Changing a nanobody against a helix-turn-helix protein

The surface this nanobody covered was made of two helical stretches and their neighboring loops, with a mix of charged and nonpolar side chains. It belongs to the target, a helix-turn-helix domain-containing protein from Alphaproteobacteria, whose sequence here may be just one domain. Nothing was tested at the bench, so all structures and effects on binding are a model's predictions.

Target: MSTYLTQREAAEALRLSERTLERHRLTGTGPRFVKAGRRVLYRPADIEAWAEANTYASTSESKEVANG

Starting nanobody: EVQLLESGGGLVQAGDSLRLSCAASGRTVRPYAIGWFRQAPGKEREFVAAINLRDGSTYYADSVKGRFTISRDNAKNTVYLQMNSLKPEDTAIYYCAATLLSDPDLVYYSDKYHYWGQGTQVTVSS

Predicted structure:
């Protein structure tokens, strides 16, 4: 419960710039988020779920390469 | 999801050294810091050491300063805890943990860590 992430923390965890994460939020293509007044916060579980949904192609490529 | 696996625990004699490893896997998110905590029988879990994965800053509990060293190997995605001059008081289950929070003042507190390993037993006989 006290483990919400700021936008900066969420972006860093996802290896994205804050501007990229904001663009995803505004276009409805990003992780779920929580509004606390004017603040935008992210739960770790929500950014993980989004990242998992967006890694299928990378995972396929990573598995192909890793077995050398 | 971030997964953490501790290894390197065991039974040693007082004065010996031991190196614990914390291998991180799971590629969806990148932690800000990795910390080590320990829990002896009948005691609360306590902070041991942490390392900031962005700038390499290290943090230690007073009880282990000068004896323990935390380090990392980015190529192997692994954090190490080198424990020298071990004492019977160091006997505990050692856990590694990861946090996504970026406030360095929070690295000391176990409730600020989001991911936890299963723990590895370290026993130091006199």
């Amino acid at each position: 419960m006290s483990t919400y992430l700021t936008q900066r923390e969420a972006a860093e965890a996802l290896r994205l710039s804050e501007r990229t994460l904001e663009r995803h939020r505004l276009t409805g293509t990003g992780p779920r988020f929580v509004k606390a007044g004017r603040r935008v916060l992210y739960r770790p579980a929500d950014i993980e779920a989004w990242a998992e949904a967006n890694t299928y192609a990378s995972t396929s490529e990573s598995k192909e390469v890793a077995n050398g | 999801e971030v997964q953490l696996l501790e290894s390197g625990g065991g039974l040693v004699q007082a004065g010996d050294s031991l190196r614990l490893s914390c291998a991180a896997s799971g590629r969806t998110v990148r932690p800000y810091a990795i910390g080590w905590f320990r829990q002896a029988p009948g005691k609360e879990r306590e902070f041991v050491a942490a390392i900031n994965l962005r700038d390499g800053s290290t943090y230690y509990a007073d009880s282990v300063k000068g004896r323990f060293t935390i380090s990392r190997d980015n190529a192997k995605n692994t954090v190490y805890l080198q424990m020298n001059s071990l004492k019977p008081e160091d006997t505990a289950i050692y856990y590694c943990a990861a946090t996504l929070l970026s406030d360095p003042d929070l690295v000391y507190y176990s409730d600020k860590y989001h991911y936890w390993g299963q723990g590895t037993q370290v026993t130091v006989s006199s």

Residues are numbered sequentially along each chain, without an antibody scheme. Each design made one change to the template, meaning the best nanobody so far, and was compared with it.

The first design made the change R54L in CDR2, where the arginine formed a salt bridge with the target's E12. It was predicted to bind worse. Leucine only grazed E12, and the lost charge pairing was the likely cost.

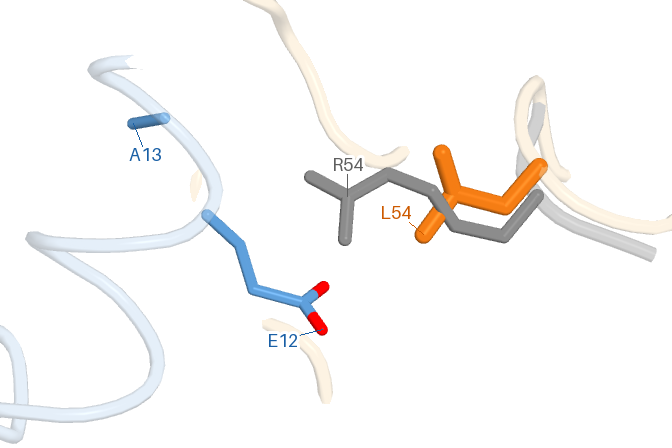
R54L beside the target's E12 and A13, with the old side chain gray, the new one orange and target residues blue. Here and below, any dashes link polar atoms that lie close in one sampled model; the description keeps to bonds found in a majority of the models.

In CDR3, S102 lay against the target's E9 and hydrogen-bonded to it through both backbone and side chain. The calculation disfavored S102R. Arginine kept the backbone bond and gained a salt bridge to the target's E12, but it also pressed against the target's R8, where repulsion may have outweighed the gain.

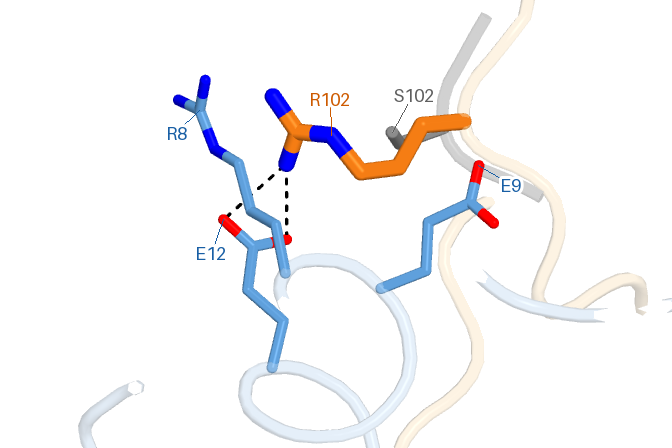
S102R with the target's R8, E9 and E12.

L100H replaced a CDR3 leucine that nestled against the target's L5, A13 and P44. Predicted binding was far worse, and the model could not place the nanobody with confidence. That left no contacts to read, but a polar ring plausibly suited this nonpolar patch poorly.

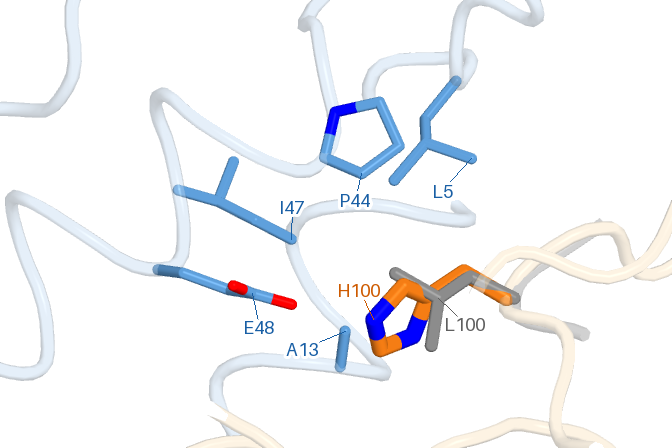
L100H with the target's L5, A13, P44, I47 and E48.

S102G removed the serine side chain that bonded to the target's E9. The calculation rated it about level with the template, which was kept. The backbone bond to E9 survived, although the nanobody's L100 lost touch with the target's A13. The serine's hydroxyl apparently added little.

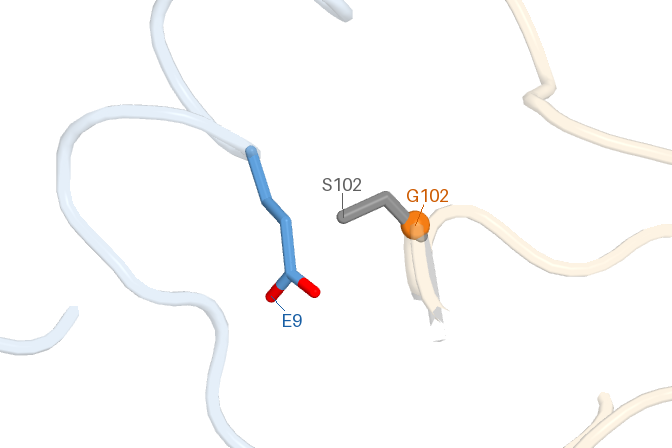
S102G with the target's E9.

Further along CDR3, H114 hydrogen-bonded to the backbone of the target's T3 and rested on its P44. With H114L, the nanobody was predicted to bind worse. Leucine still touched P44 but could not make the hydrogen bond, a likely reason for the drop. The effects also spread: the nanobody's L100 left P44 and its E1 lost a bond to the target's E52, while its L101 gained contact with T3.

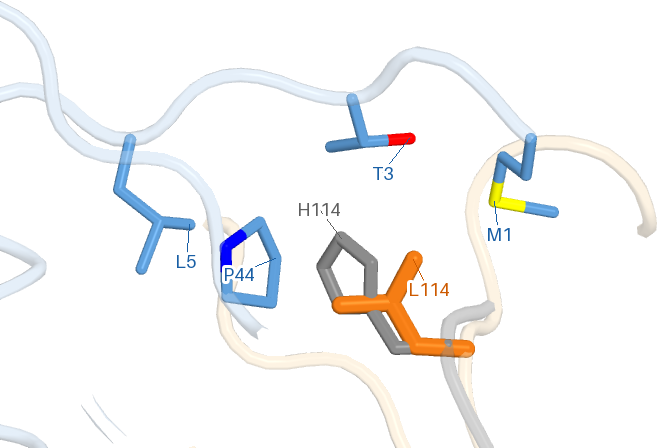
H114L with the target's M1, T3, L5 and P44.

S102L put a larger, nonpolar side chain in place of the serine bonded to the target's E9. This design was favored by the calculation and became the template. Leucine kept the backbone bond and spread across the target's R8, E9 and E12. Charged residues have hydrocarbon stems, and leucine probably covered these without bringing a charge of its own.

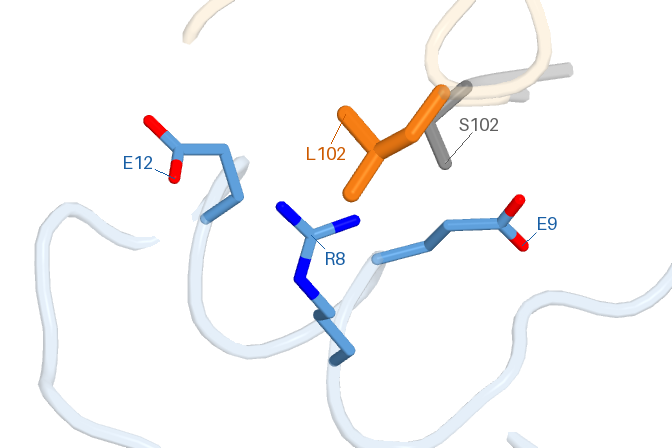
S102L with the target's R8, E9 and E12.

In the new template, the neighboring L101 lay against the target's T3 and E9. L101N was predicted to bind far worse. Asparagine barely reached the target's L5 and E9, which suggested that a shorter, polar side chain could not replace leucine's packing.

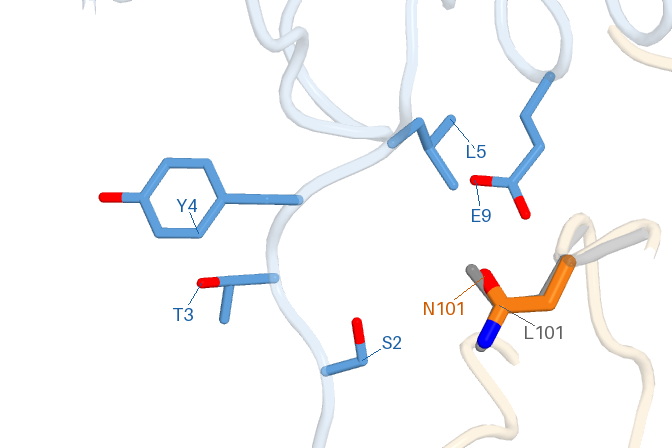
L101N with the target's S2, T3, Y4, L5 and E9.

L102V shortened the leucine that spanned the target's R8, E9 and E12. The calculation disfavored it. Valine held on to R8, E9 and the backbone bond but no longer packed against E12, so reach seemed to matter along with nonpolar character.

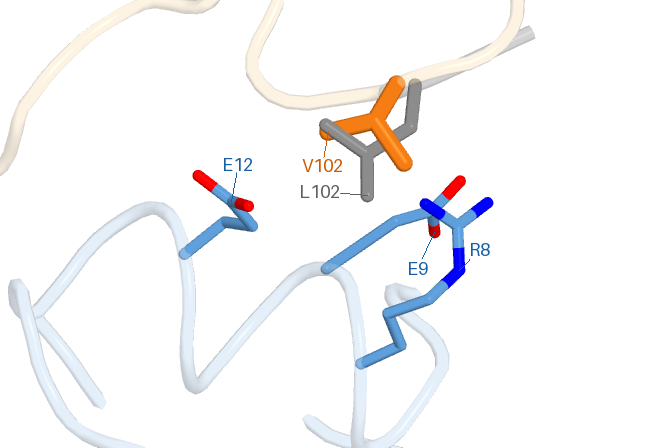
L102V with the target's R8, E9 and E12.

Y115, at the end of CDR3, leaned on the target's E48 and hydrogen-bonded to it. Removing its hydroxyl with Y115F gave worse predicted binding. The ring stayed against E48, but its hydrogen bond was gone. New contacts from the nanobody's E1 and V2 to E48, and from its T28 to the target's A51, apparently did not make up for that.

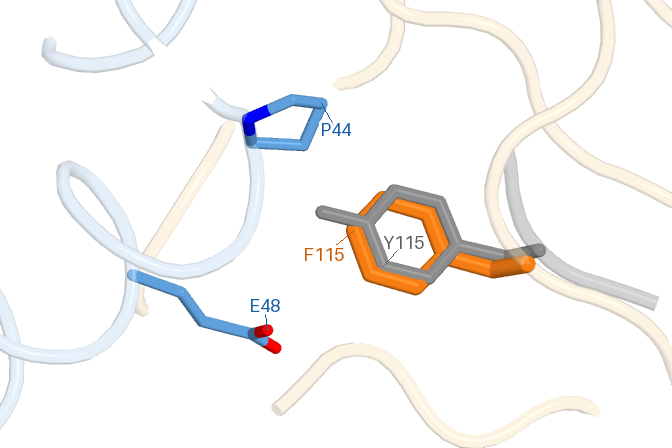
Y115F with the target's P44 and E48.

L101A cut the leucine touching the target's T3 and E9 down to a methyl group. The design was predicted to bind worse. Alanine lost T3 and only brushed E9, probably because it was too small to fill the space.

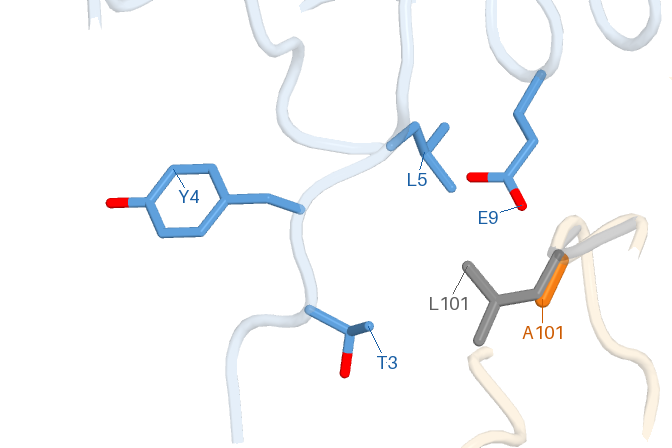
L101A with the target's T3, Y4, L5 and E9.

L100Y brought an aromatic ring to the spot where leucine met the target's L5, A13 and P44. It was strongly disfavored by the calculation, and no reliable binding arrangement emerged. Taken with the histidine result, this hinted that the patch had little room for rings or polar groups.

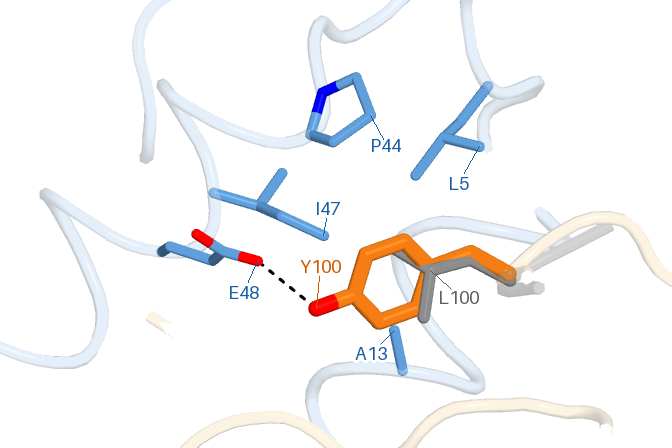
L100Y with the target's L5, A13, P44, I47 and E48.

With L102E, an acid replaced the leucine lying across the target's R8, E9 and E12. Binding was predicted to be far worse. Glutamate formed a salt bridge with R8 and kept the backbone bond, but it lay against the acidic E9 and E12, close enough to E12 for likely repulsion. It mirrored the arginine design: either charge found a partner here, and either also met a like charge.

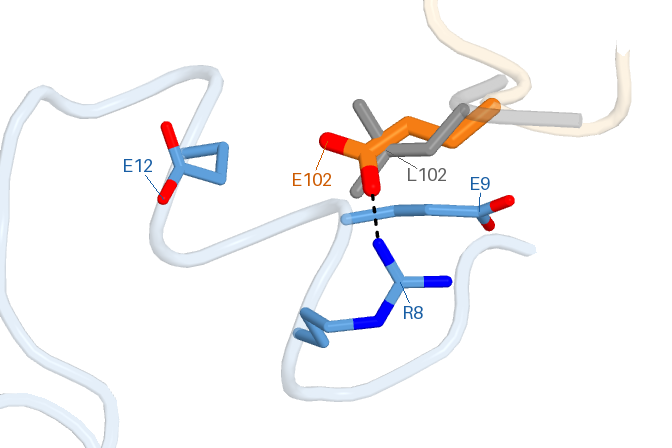
L102E with the target's R8, E9 and E12.

L101E made the same swap at the leucine resting on the target's T3 and E9. The calculation disfavored this heavily and gave no trustworthy placement of the nanobody. Losing nonpolar packing while bringing an acid near E9 was a plausible cause, though there were no contacts to confirm it.

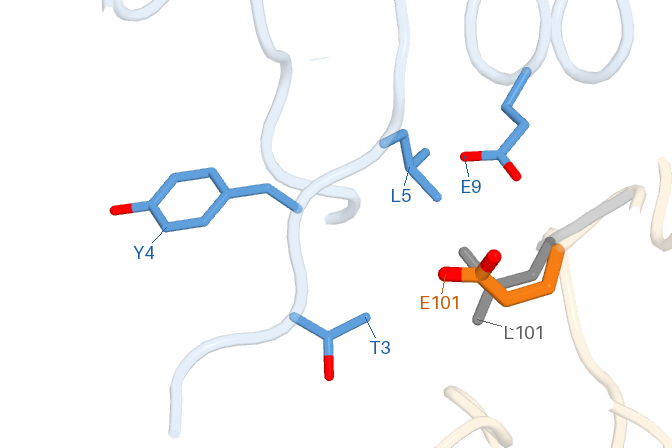
L101E with the target's T3, Y4, L5 and E9.

L101I kept the size and greasiness of the leucine against the target's T3 and E9, but moved its branch point. Predicted binding came out worse. Isoleucine made only glancing contact with the target's L5 and E9, so the position appeared to depend on leucine's particular shape.

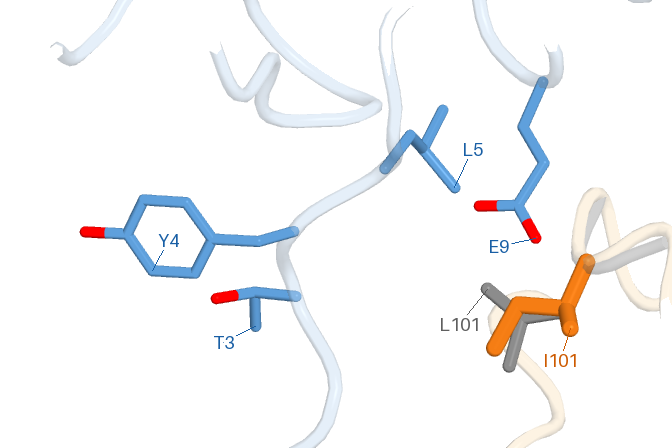
L101I with the target's T3, Y4, L5 and E9.

A33T changed a CDR1 residue that had no steady contact with the target. The design was predicted to bind better and became the template. Threonine made no steady contact either, but the adjacent Y32 now packed against the target's E12. The change may have nudged the loop, although the contacts did not show how.

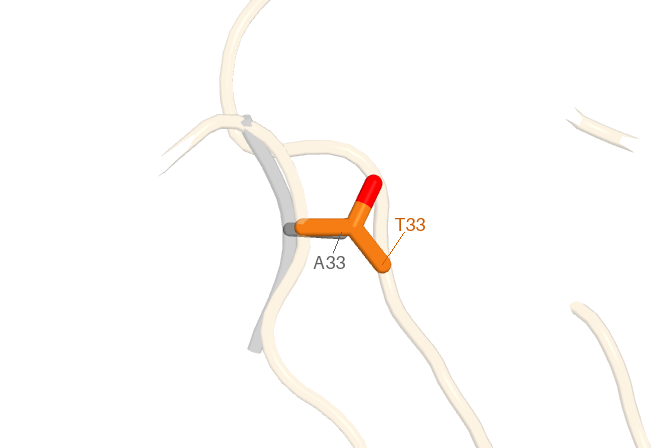
A33T, with no target residue close enough to be drawn.

D111E lengthened a CDR3 aspartate whose backbone hydrogen-bonded to the target's T3. Predicted binding was essentially unchanged, and the template was kept. Glutamate barely touched T3, and the contacts did not explain why losing the bond made no clear difference.

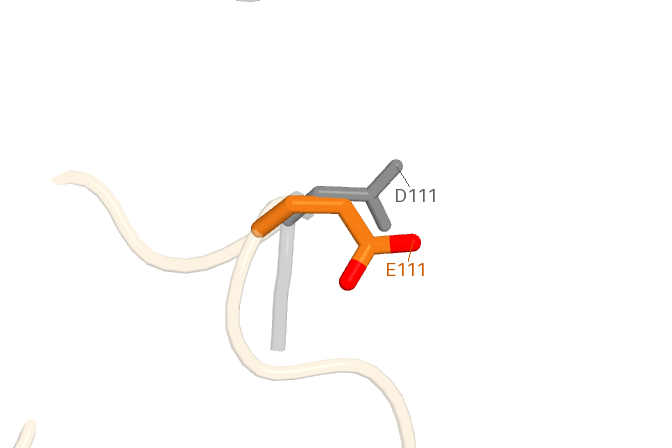
D111E, with no target residue near enough to be drawn.

The best design overall carried S102L and A33T. It was predicted to bind far better than the starting nanobody, with moderate confidence in the modelled interface.

Final nanobody: EVQLLESGGGLVQAGDSLRLSCAASGRTVRPYTIGWFRQAPGKEREFVAAINLRDGSTYYADSVKGRFTISRDNAKNTVYLQMNSLKPEDTAIYYCAATLLLDPDLVYYSDKYHYWGQGTQVTVSS

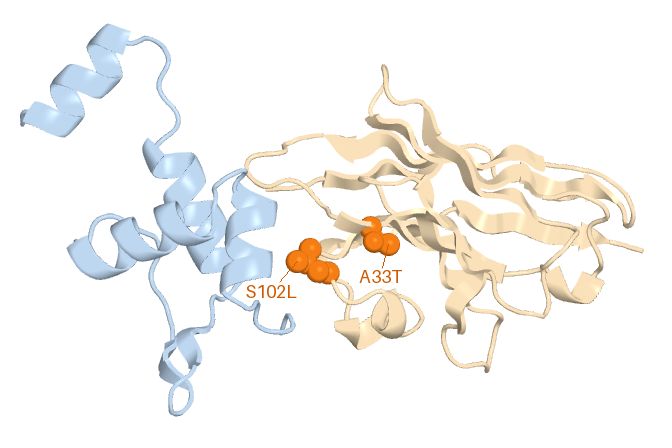
The whole final complex, with the target pale blue, the nanobody pale orange and the side chains that differ from the start as orange spheres.

For this target, the predictions favored three consecutive leucines in CDR3. The nanobody's L100 covered the target's L5, A13 and P44, its L101 fitted against T3 and E9, and its L102 spanned R8, E9 and E12 while bonding to E9 through the backbone. Around them, the calculation preferred side chains able to make specific polar contacts: R54 to the target's E12, H114 to the backbone of its T3, and Y115 to its E48. Threonine was favored over alanine at nanobody position 33, probably indirectly. CDR1 also touched the target through T28, V29, R30 and Y32, but none of these was varied.

The predictions argued against rings at nanobody position 100, against smaller, polar or differently branched residues at 101, and against shortening L102 or giving it either charge. They also disfavored trading the polar groups at 54, 114 and 115 for nonpolar ones. Where the target's positive and negative charges sat side by side, they favored a neutral side chain long enough to lie across them over one that added a salt bridge.